Side-chain changes in a nanobody modelled against a putative Se/S carrier protein

A glutamate on one of the target's helices stood out at this site, meeting a lysine, a leucine and an alanine of the starting nanobody at once. The target was a putative Se/S carrier protein-like domain-containing protein from a Bacillota bacterium, and the sequence used may represent just one domain. All structures and binding outcomes here were computed, and none was measured experimentally.

Target sequence: MYILMTFDSTHYALAAETILLEAKLSPDIQPTPRELSASCGLAIAIPLAEREQAKQLLQQNSISYRAIYRVSWADESRRERSYEEE

Starting nanobody (VHH, 119 residues): QVQLVESGGGLVQAGGTLKLSCAASGSISSMAMLAWYRQAPGKQRELVASIFLGDLPLYADSVKGRFTISKDNAENTLYLRMNSLKPEDTAVYYCKALKRSGRSADGYWGQGTQVTVSS

The predicted pose of the binder on its target:
């Protein structure tokens, strides 16, 4: 289980990644899953344990995100994921 | 190591304008972020404005519409133009740069410049 943050632009996603890296968090930038958006974009995966610090850092730096999801396996044998918006 | 030196602070009446400068000892064109922070007496340092790589400007709500962040890559200088100054803007203003190297990012800070806005 991990957290996925989605962004309205690649610029916001890259800015967020930079701030999280400065704080020594573990962001992993990736394409936004198609289940969550019809258009291409970037998202950031972070460990669940880092959720609160990541949200505070982005807020303190005026970096907007579109949504936050909690991600888990719906069916690991079929490589199917479940996204629960927070 | 990047050195940052702020200048342009001073005493100004409410409603006035100031332009702060931050001279960098190295290239700023590839910095992942350039920013202005401020700290009022007894308060925590807070973000004022930032420019991320790709020239994305972001502002604190308290300064939107009044302050403008900009940079000059040829002069390696970051600017903050402050219009419609209020006594609440009184603080030491600090320049910050973030240098990204792969999967890490390091921040560099200036020494600060005092801005005092009288009523």
């Amino acid at each position: 289980m991990y957290i996925l943050m989605t962004f309205d632009s690649t610029h916001y996603a890259l800015a967020a990644e930079t701030i999280l890296l400065e704080a020594k968090l573990s962001p992993d930038i990736q394409p936004t899953p198609r289940e969550l958006s019809a258009s291409c974009g970037l998202a950031i995966a972070i460990p669940l344990a880092e959720r609160e610090q990541a949200k505070q850092l982005l807020q303190q730096n005026s970096i907007s995100y579109r949504a936050i999801y909690r991600v888990s396996w719906a069916d690991e044998s079929r490589r199917e994921r479940s996204y629960e918006e927070e | 190591q990047v050195q940052l030196v702020e200048s342009g602070g001073g005493l100004v009446q409410a409603g006035g304008t100031l332009k702060l400068s931050c001279a960098a000892s190295g290239s700023i064109s590839s910095m992942a972020m350039l920013a202005w922070y401020r700290q009022a007496p007894g308060k925590q340092r807070e973000l004022v404005a930032s420019i991320f790589l790709g020239d994305l400007p972001l502002y604190a709500d308290s300064v939107k519409g009044r302050f403008t962040i900009s940079k000059d890559n040829a002069e390696n200088t970051l600017y903050l133009r402050m219009n419609s100054l209020k006594p609440e803007d009184t603080a030491v203003y600090y320049c910050k740069a973030l240098k990204r190297s792969g999967r890490s990012a390091d921040g560099y800070w200036g020494q600060g410049t005092q801005v005092t806005v009288s009523s």

Residues are numbered sequentially along each chain, without an antibody numbering scheme. In the starting model, the nanobody's CDR3 formed salt bridges with target Glu17, Glu22 and Lys24. Its CDR2 covered target His11, Tyr12, Ala15, Ile19, Ser62 and Ile63, while framework Tyr37 and Leu47 met target Asn61. Every change was made in the nanobody, and each variant was built from and compared with the best design so far.

Variant 1. Phe52Met + Leu98Gly + Arg100Lys gave a large predicted loss. Phe52 in CDR2 had rested on target Ala15, Ile19 and Ile63. In CDR3, Leu98 had lain against target Glu22, and Arg100 had contacted target Leu21 and paired with Glu17. The variant could not be placed reliably on the target. Removing both a ring and a leucine side chain may have cost too much packing, but the three effects could not be separated.

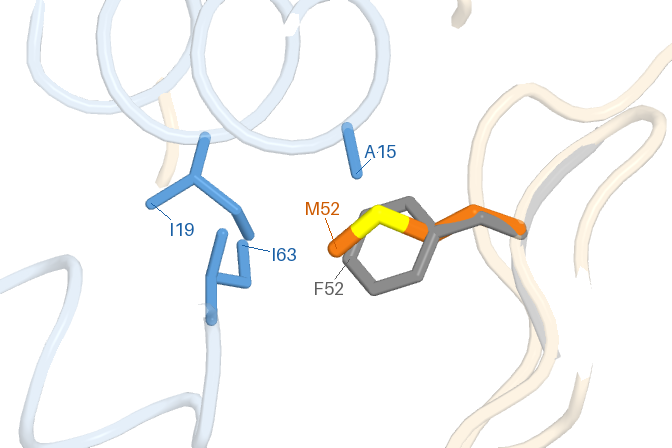
Phe52Met near target Ala15, Ile19 and Ile63, overlaid on the earlier design's pose, with the old side chain gray, the new one orange and target residues blue. Each close-up shows one of several predicted models, with close polar atoms joined by dashes; the description keeps to bonds found in a majority of the models.

Variant 2. Lys96His alone produced a large predicted loss. Lys96 in CDR3 had formed a salt bridge with target Glu22, and with histidine no dependable binding arrangement emerged. Histidine is shorter and mostly uncharged at neutral pH, so it probably could not replace the lysine's reach and charge.

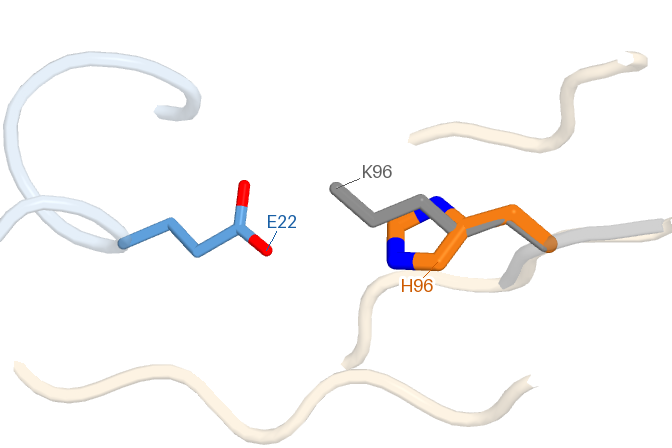
Lys96His beside target Glu22, overlaid on the earlier design's pose.

Variant 3. Leu56Arg + Lys96Arg + Leu98Tyr led to a large predicted loss. Leu56 in CDR2 had lain against target His11 and Tyr12, while Lys96 and Leu98 had both engaged target Glu22. The variant's position on the target was uncertain. Arginine preserved the charge at 96, but two bulkier residues may have crowded the glutamate, or a charge at 56 may have suited the target's rings poorly.

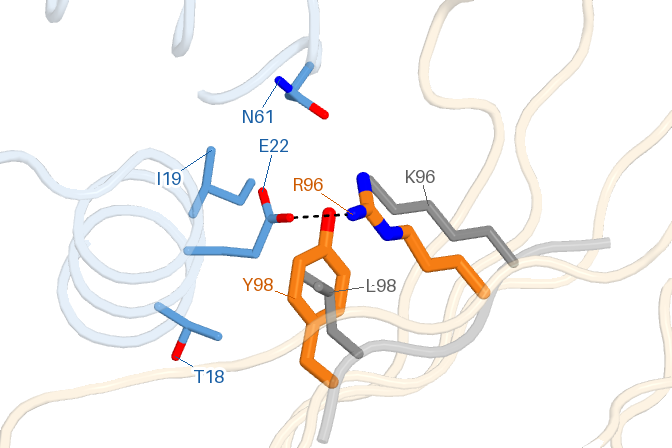
Leu98Tyr and Lys96Arg with target Thr18, Ile19, Glu22 and Asn61.

Variant 4. Phe52His resulted in a predicted loss. The histidine kept contact with target Ala15 but not Ile19 or Ile63. Salt bridges from nanobody Arg103 to target Glu17 and from nanobody Asp106 to target Lys24 also disappeared. A smaller, more polar ring was probably a poorer match for this hydrophobic patch.

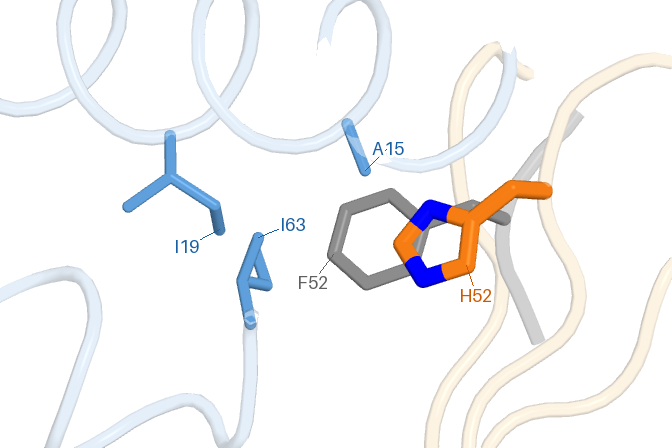
Phe52His with target Ala15, Ile19 and Ile63.

Variant 5. Gly107Pro brought a large predicted gain and was carried forward. Both glycine and proline at this CDR3 position only grazed target Glu22, and the salt bridge between nanobody Asp106 and target Lys24 was lost, so the contacts did not explain the result. Proline restricts backbone rotation and may have held the loop in a shape suited to the site.

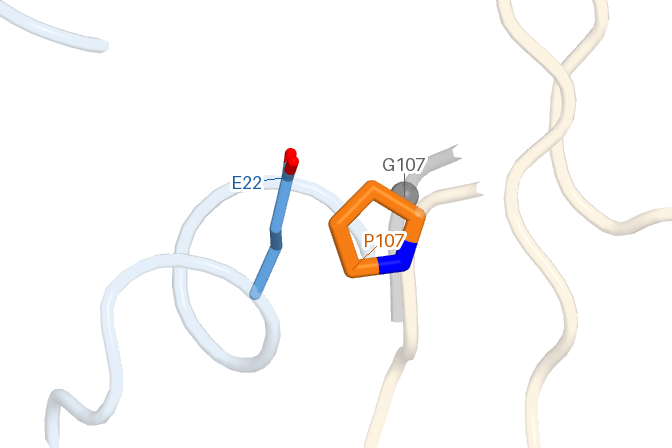
Gly107Pro beside target Glu22.

Variant 6. With Phe52Ile + Leu58Ser + Arg100Gly, the result was a large predicted loss. Ile52 retained the phenylalanine's contacts with target Ala15, Thr18 and Ile19, but not Ile63. In CDR2, Leu58 had covered target Tyr12, Ser62 and Ile63, whereas serine hydrogen-bonded to target Asn61. Gly100 gave up the arginine's contacts with target Glu17 and Leu21. The nanobody sat differently on the target, and the new hydrogen bond apparently did not make up for the lost packing and charge pairing.

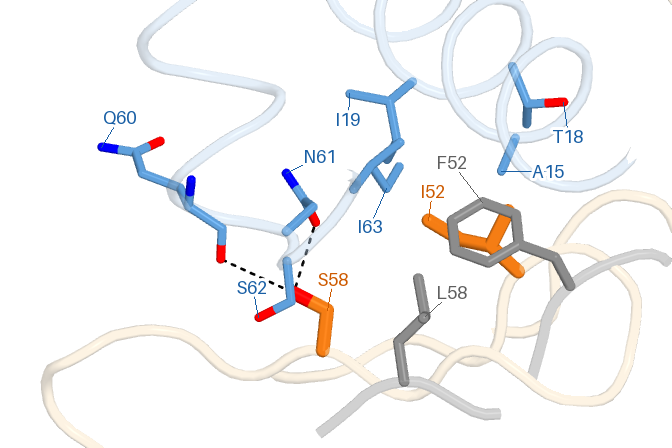
Phe52Ile and Leu58Ser with target Ala15, Thr18, Ile19, Gln60, Asn61, Ser62 and Ile63.

Variant 7. Pro107Tyr caused a large predicted loss. Proline had made only marginal contact with target Glu22, yet its replacement left the binding mode unresolved. Like the original glycine, tyrosine lacks proline's backbone constraint, which supported a role for loop shape. Its bulk may also have been hard to accommodate.

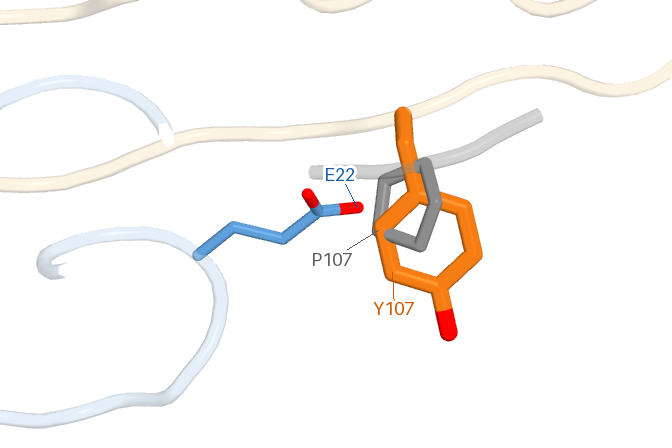
Pro107Tyr beside target Glu22.

Variant 8. Ala105Val yielded a predicted gain and was retained. Like alanine, valine at this CDR3 position lay against target Leu21 and Glu22, and its extra methyl groups may have filled the space more closely. The gain came even though nanobody Arg103 lost its salt bridge to target Glu17. Nanobody Arg100 stopped packing against that glutamate but remained paired with its charge.

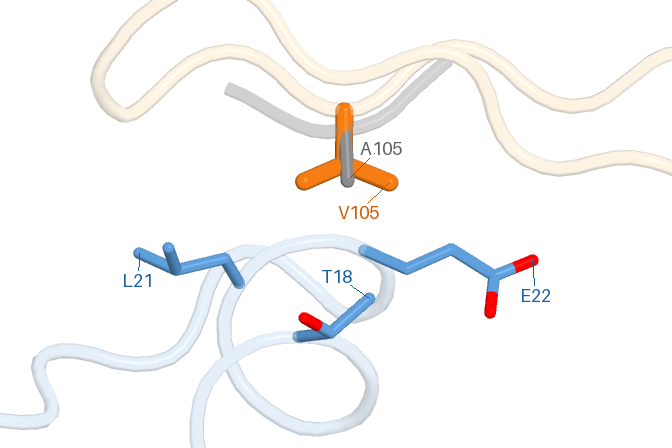
Ala105Val with target Thr18, Leu21 and Glu22.

Variant 9. Leu53Pro + Leu56Phe + Asp106Thr gave a predicted gain, and all three changes were kept. In CDR2, Pro53 brushed target His11 where leucine had made no consistent contact. Phe56 took over the leucine's packing against target His11 and Tyr12, plausibly offering their rings a broader surface. In CDR3, neither Asp106 nor Thr106 steadily touched the target, and elsewhere nanobody Phe52 lost contact with target Ile63. No single change could be credited.

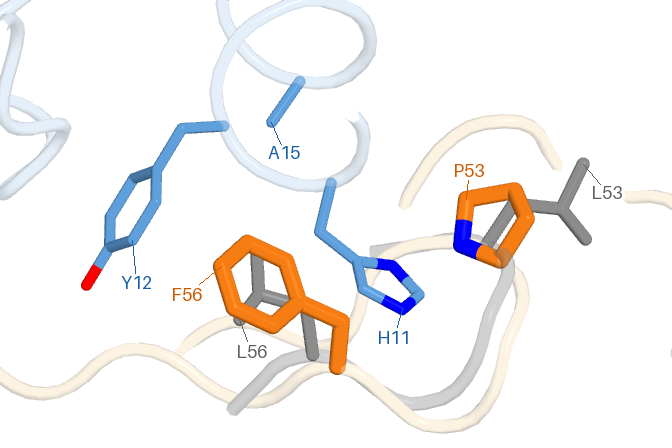
Leu56Phe and Leu53Pro with target His11, Tyr12 and Ala15.

Variant 10. Phe56Leu + Arg100Lys + Arg103Asn registered a predicted loss. Leu56 still met target His11 and Tyr12, Lys100 kept the salt bridge to target Glu17, and nanobody Phe52 regained target Ile63. Asn103 in CDR3 stayed against target Leu21 but lacked the arginine's hydrogen bond to the backbone of target Pro27. That missing bond or the smaller side chain at 56 could have been responsible, though neither was tested alone.

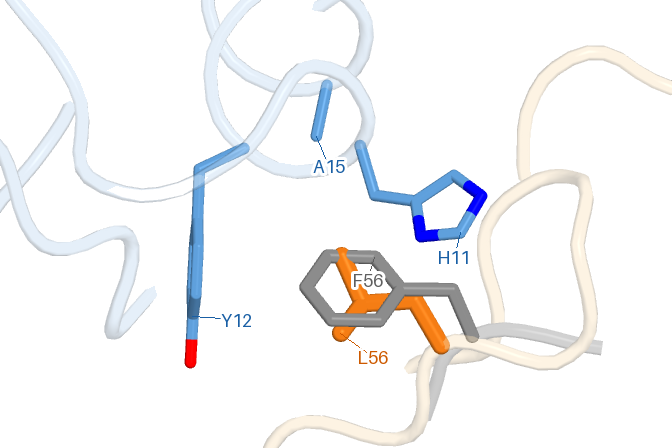
Phe56Leu with target His11, Tyr12 and Ala15.

Variant 11. Phe52Lys incurred a large predicted loss. The phenylalanine had covered target Ala15, Thr18 and Ile19, and no reliable complex was modelled with lysine. Burying a charge against this largely nonpolar helix face was probably unfavorable.

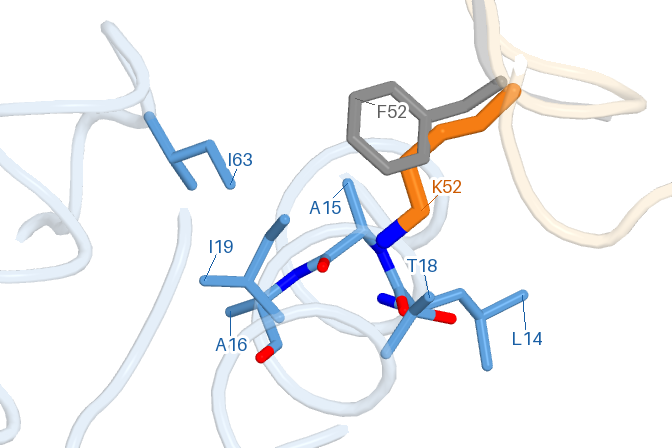
Phe52Lys near target Leu14, Ala15, Ala16, Thr18, Ile19 and Ile63, overlaid on the earlier design's pose.

Variant 12. Ser104Thr left predicted binding essentially unchanged and was not kept. Neither residue at this CDR3 position made lasting contact with the target, so the added methyl group probably had little to act on.

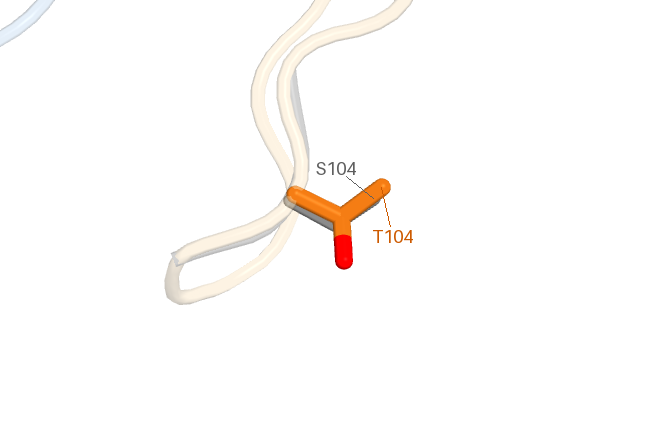
Ser104Thr, with no target residue close enough to be drawn.

Variant 13. Phe52Tyr made no appreciable predicted difference and was not adopted. Tyrosine kept contact with target Ala15 but not Thr18 or Ile19. Histidine had likewise kept only Ala15, in an earlier design, so these contacts did not explain their different outcomes. A six-membered aromatic ring may have been the feature that mattered.

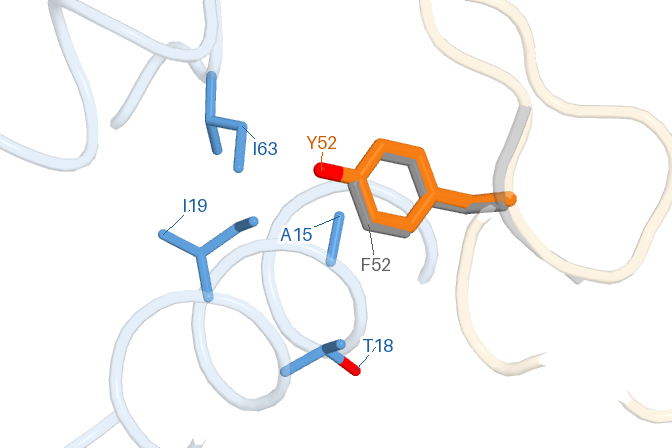
Phe52Tyr with target Ala15, Thr18, Ile19 and Ile63.

Variant 14. Pro53Asp was neutral in the prediction, and proline was retained. Both residues only skimmed target His11. Nanobody Phe52 picked up target Ile63 and nanobody Phe56 picked up target Ala15, without evident benefit. This peripheral position appeared not to require proline.

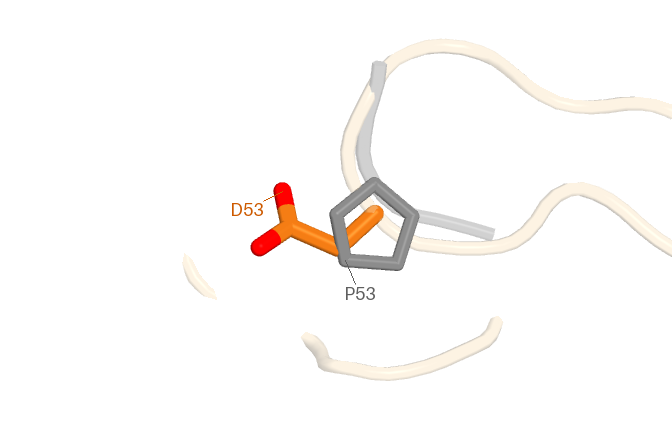
Pro53Asp, with no target residue near enough to be shown.

Variant 15. Phe52Tyr + Leu58Pro + Arg100Pro produced a large predicted loss. The original residues had respectively covered target Ala15, Thr18 and Ile19, lain against target Tyr12 and Ile63, and paired with target Glu17. The variant had no well-defined placement. Since Phe52Tyr alone had been tolerated, one or both prolines were the likelier cause, through lost side-chain contacts or a distorted backbone.

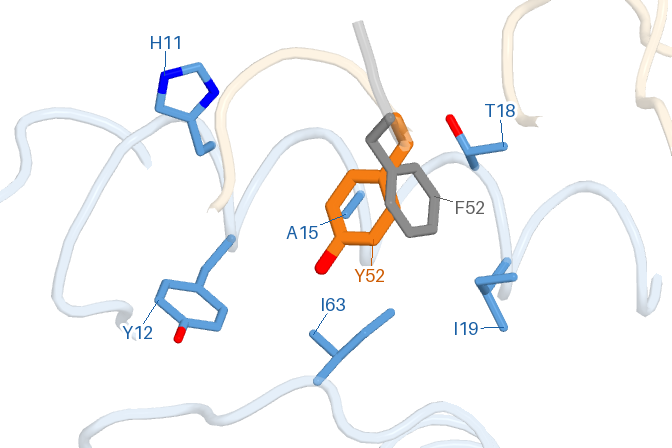
Phe52Tyr near target His11, Tyr12, Ala15, Thr18, Ile19 and Ile63, overlaid on the earlier design's pose.

Variant 16. Leu58Phe showed neither a clear predicted gain nor a loss, and was not carried forward. Phenylalanine kept the leucine's contacts with target Tyr12 and Ile63 and added Ala15 and Ser62. Leucine may already have supplied enough hydrophobic cover.

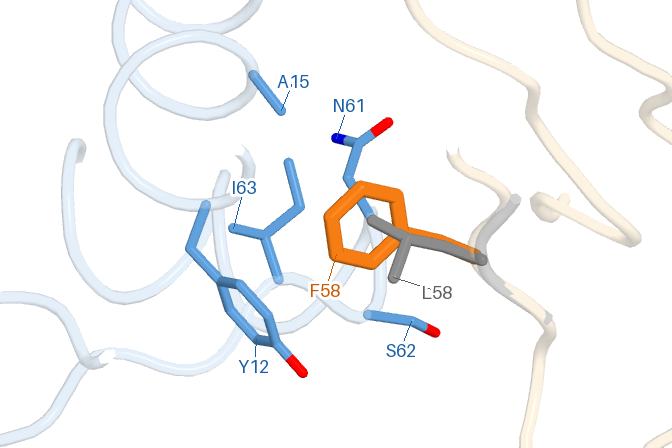
Leu58Phe with target Tyr12, Ala15, Asn61, Ser62 and Ile63.

The best design overall was variant 9, carrying Leu53Pro + Leu56Phe + Ala105Val + Asp106Thr + Gly107Pro. It showed a large predicted gain over the starting nanobody, and its interface was modelled with confidence.

Final sequence: QVQLVESGGGLVQAGGTLKLSCAASGSISSMAMLAWYRQAPGKQRELVASIFPGDFPLYADSVKGRFTISKDNAENTLYLRMNSLKPEDTAVYYCKALKRSGRSVTPYWGQGTQVTVSS

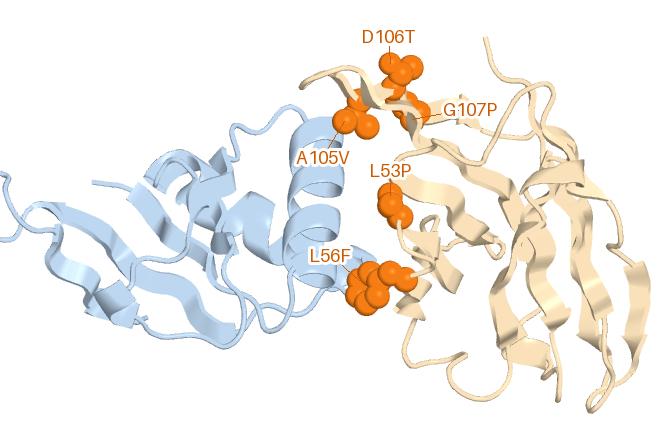
The whole final complex, with the target pale blue, the nanobody pale orange and side chains that differ from the start as orange spheres.

Against this target, the predictions favored hydrophobic cover from CDR2 and positive charges from CDR3. Nanobody position 52 suited phenylalanine or tyrosine over target Ala15, and position 58 suited leucine or phenylalanine against target Tyr12 and Ile63. Phenylalanine at 56, against target His11 and Tyr12, belonged to the best design but was never tested alone. Around target Glu22, the models favored lysine at nanobody position 96, valine at 105 and proline at 107, with Leu98 retained alongside. The best design also kept Arg100 paired with target Glu17, Arg103 hydrogen-bonded to the backbone of target Pro27, Tyr37 and Leu47 against target Asn61, and a backbone hydrogen bond from Tyr59 to target Ser62.

The predictions argued against histidine or lysine at nanobody position 52, histidine at 96 and tyrosine at 107. Combinations that put glycine or proline at 100 together with serine or proline at 58 also fared poorly. Positions 53 and 104 tolerated the single changes tried, and additional contacts did not by themselves bring a predicted gain.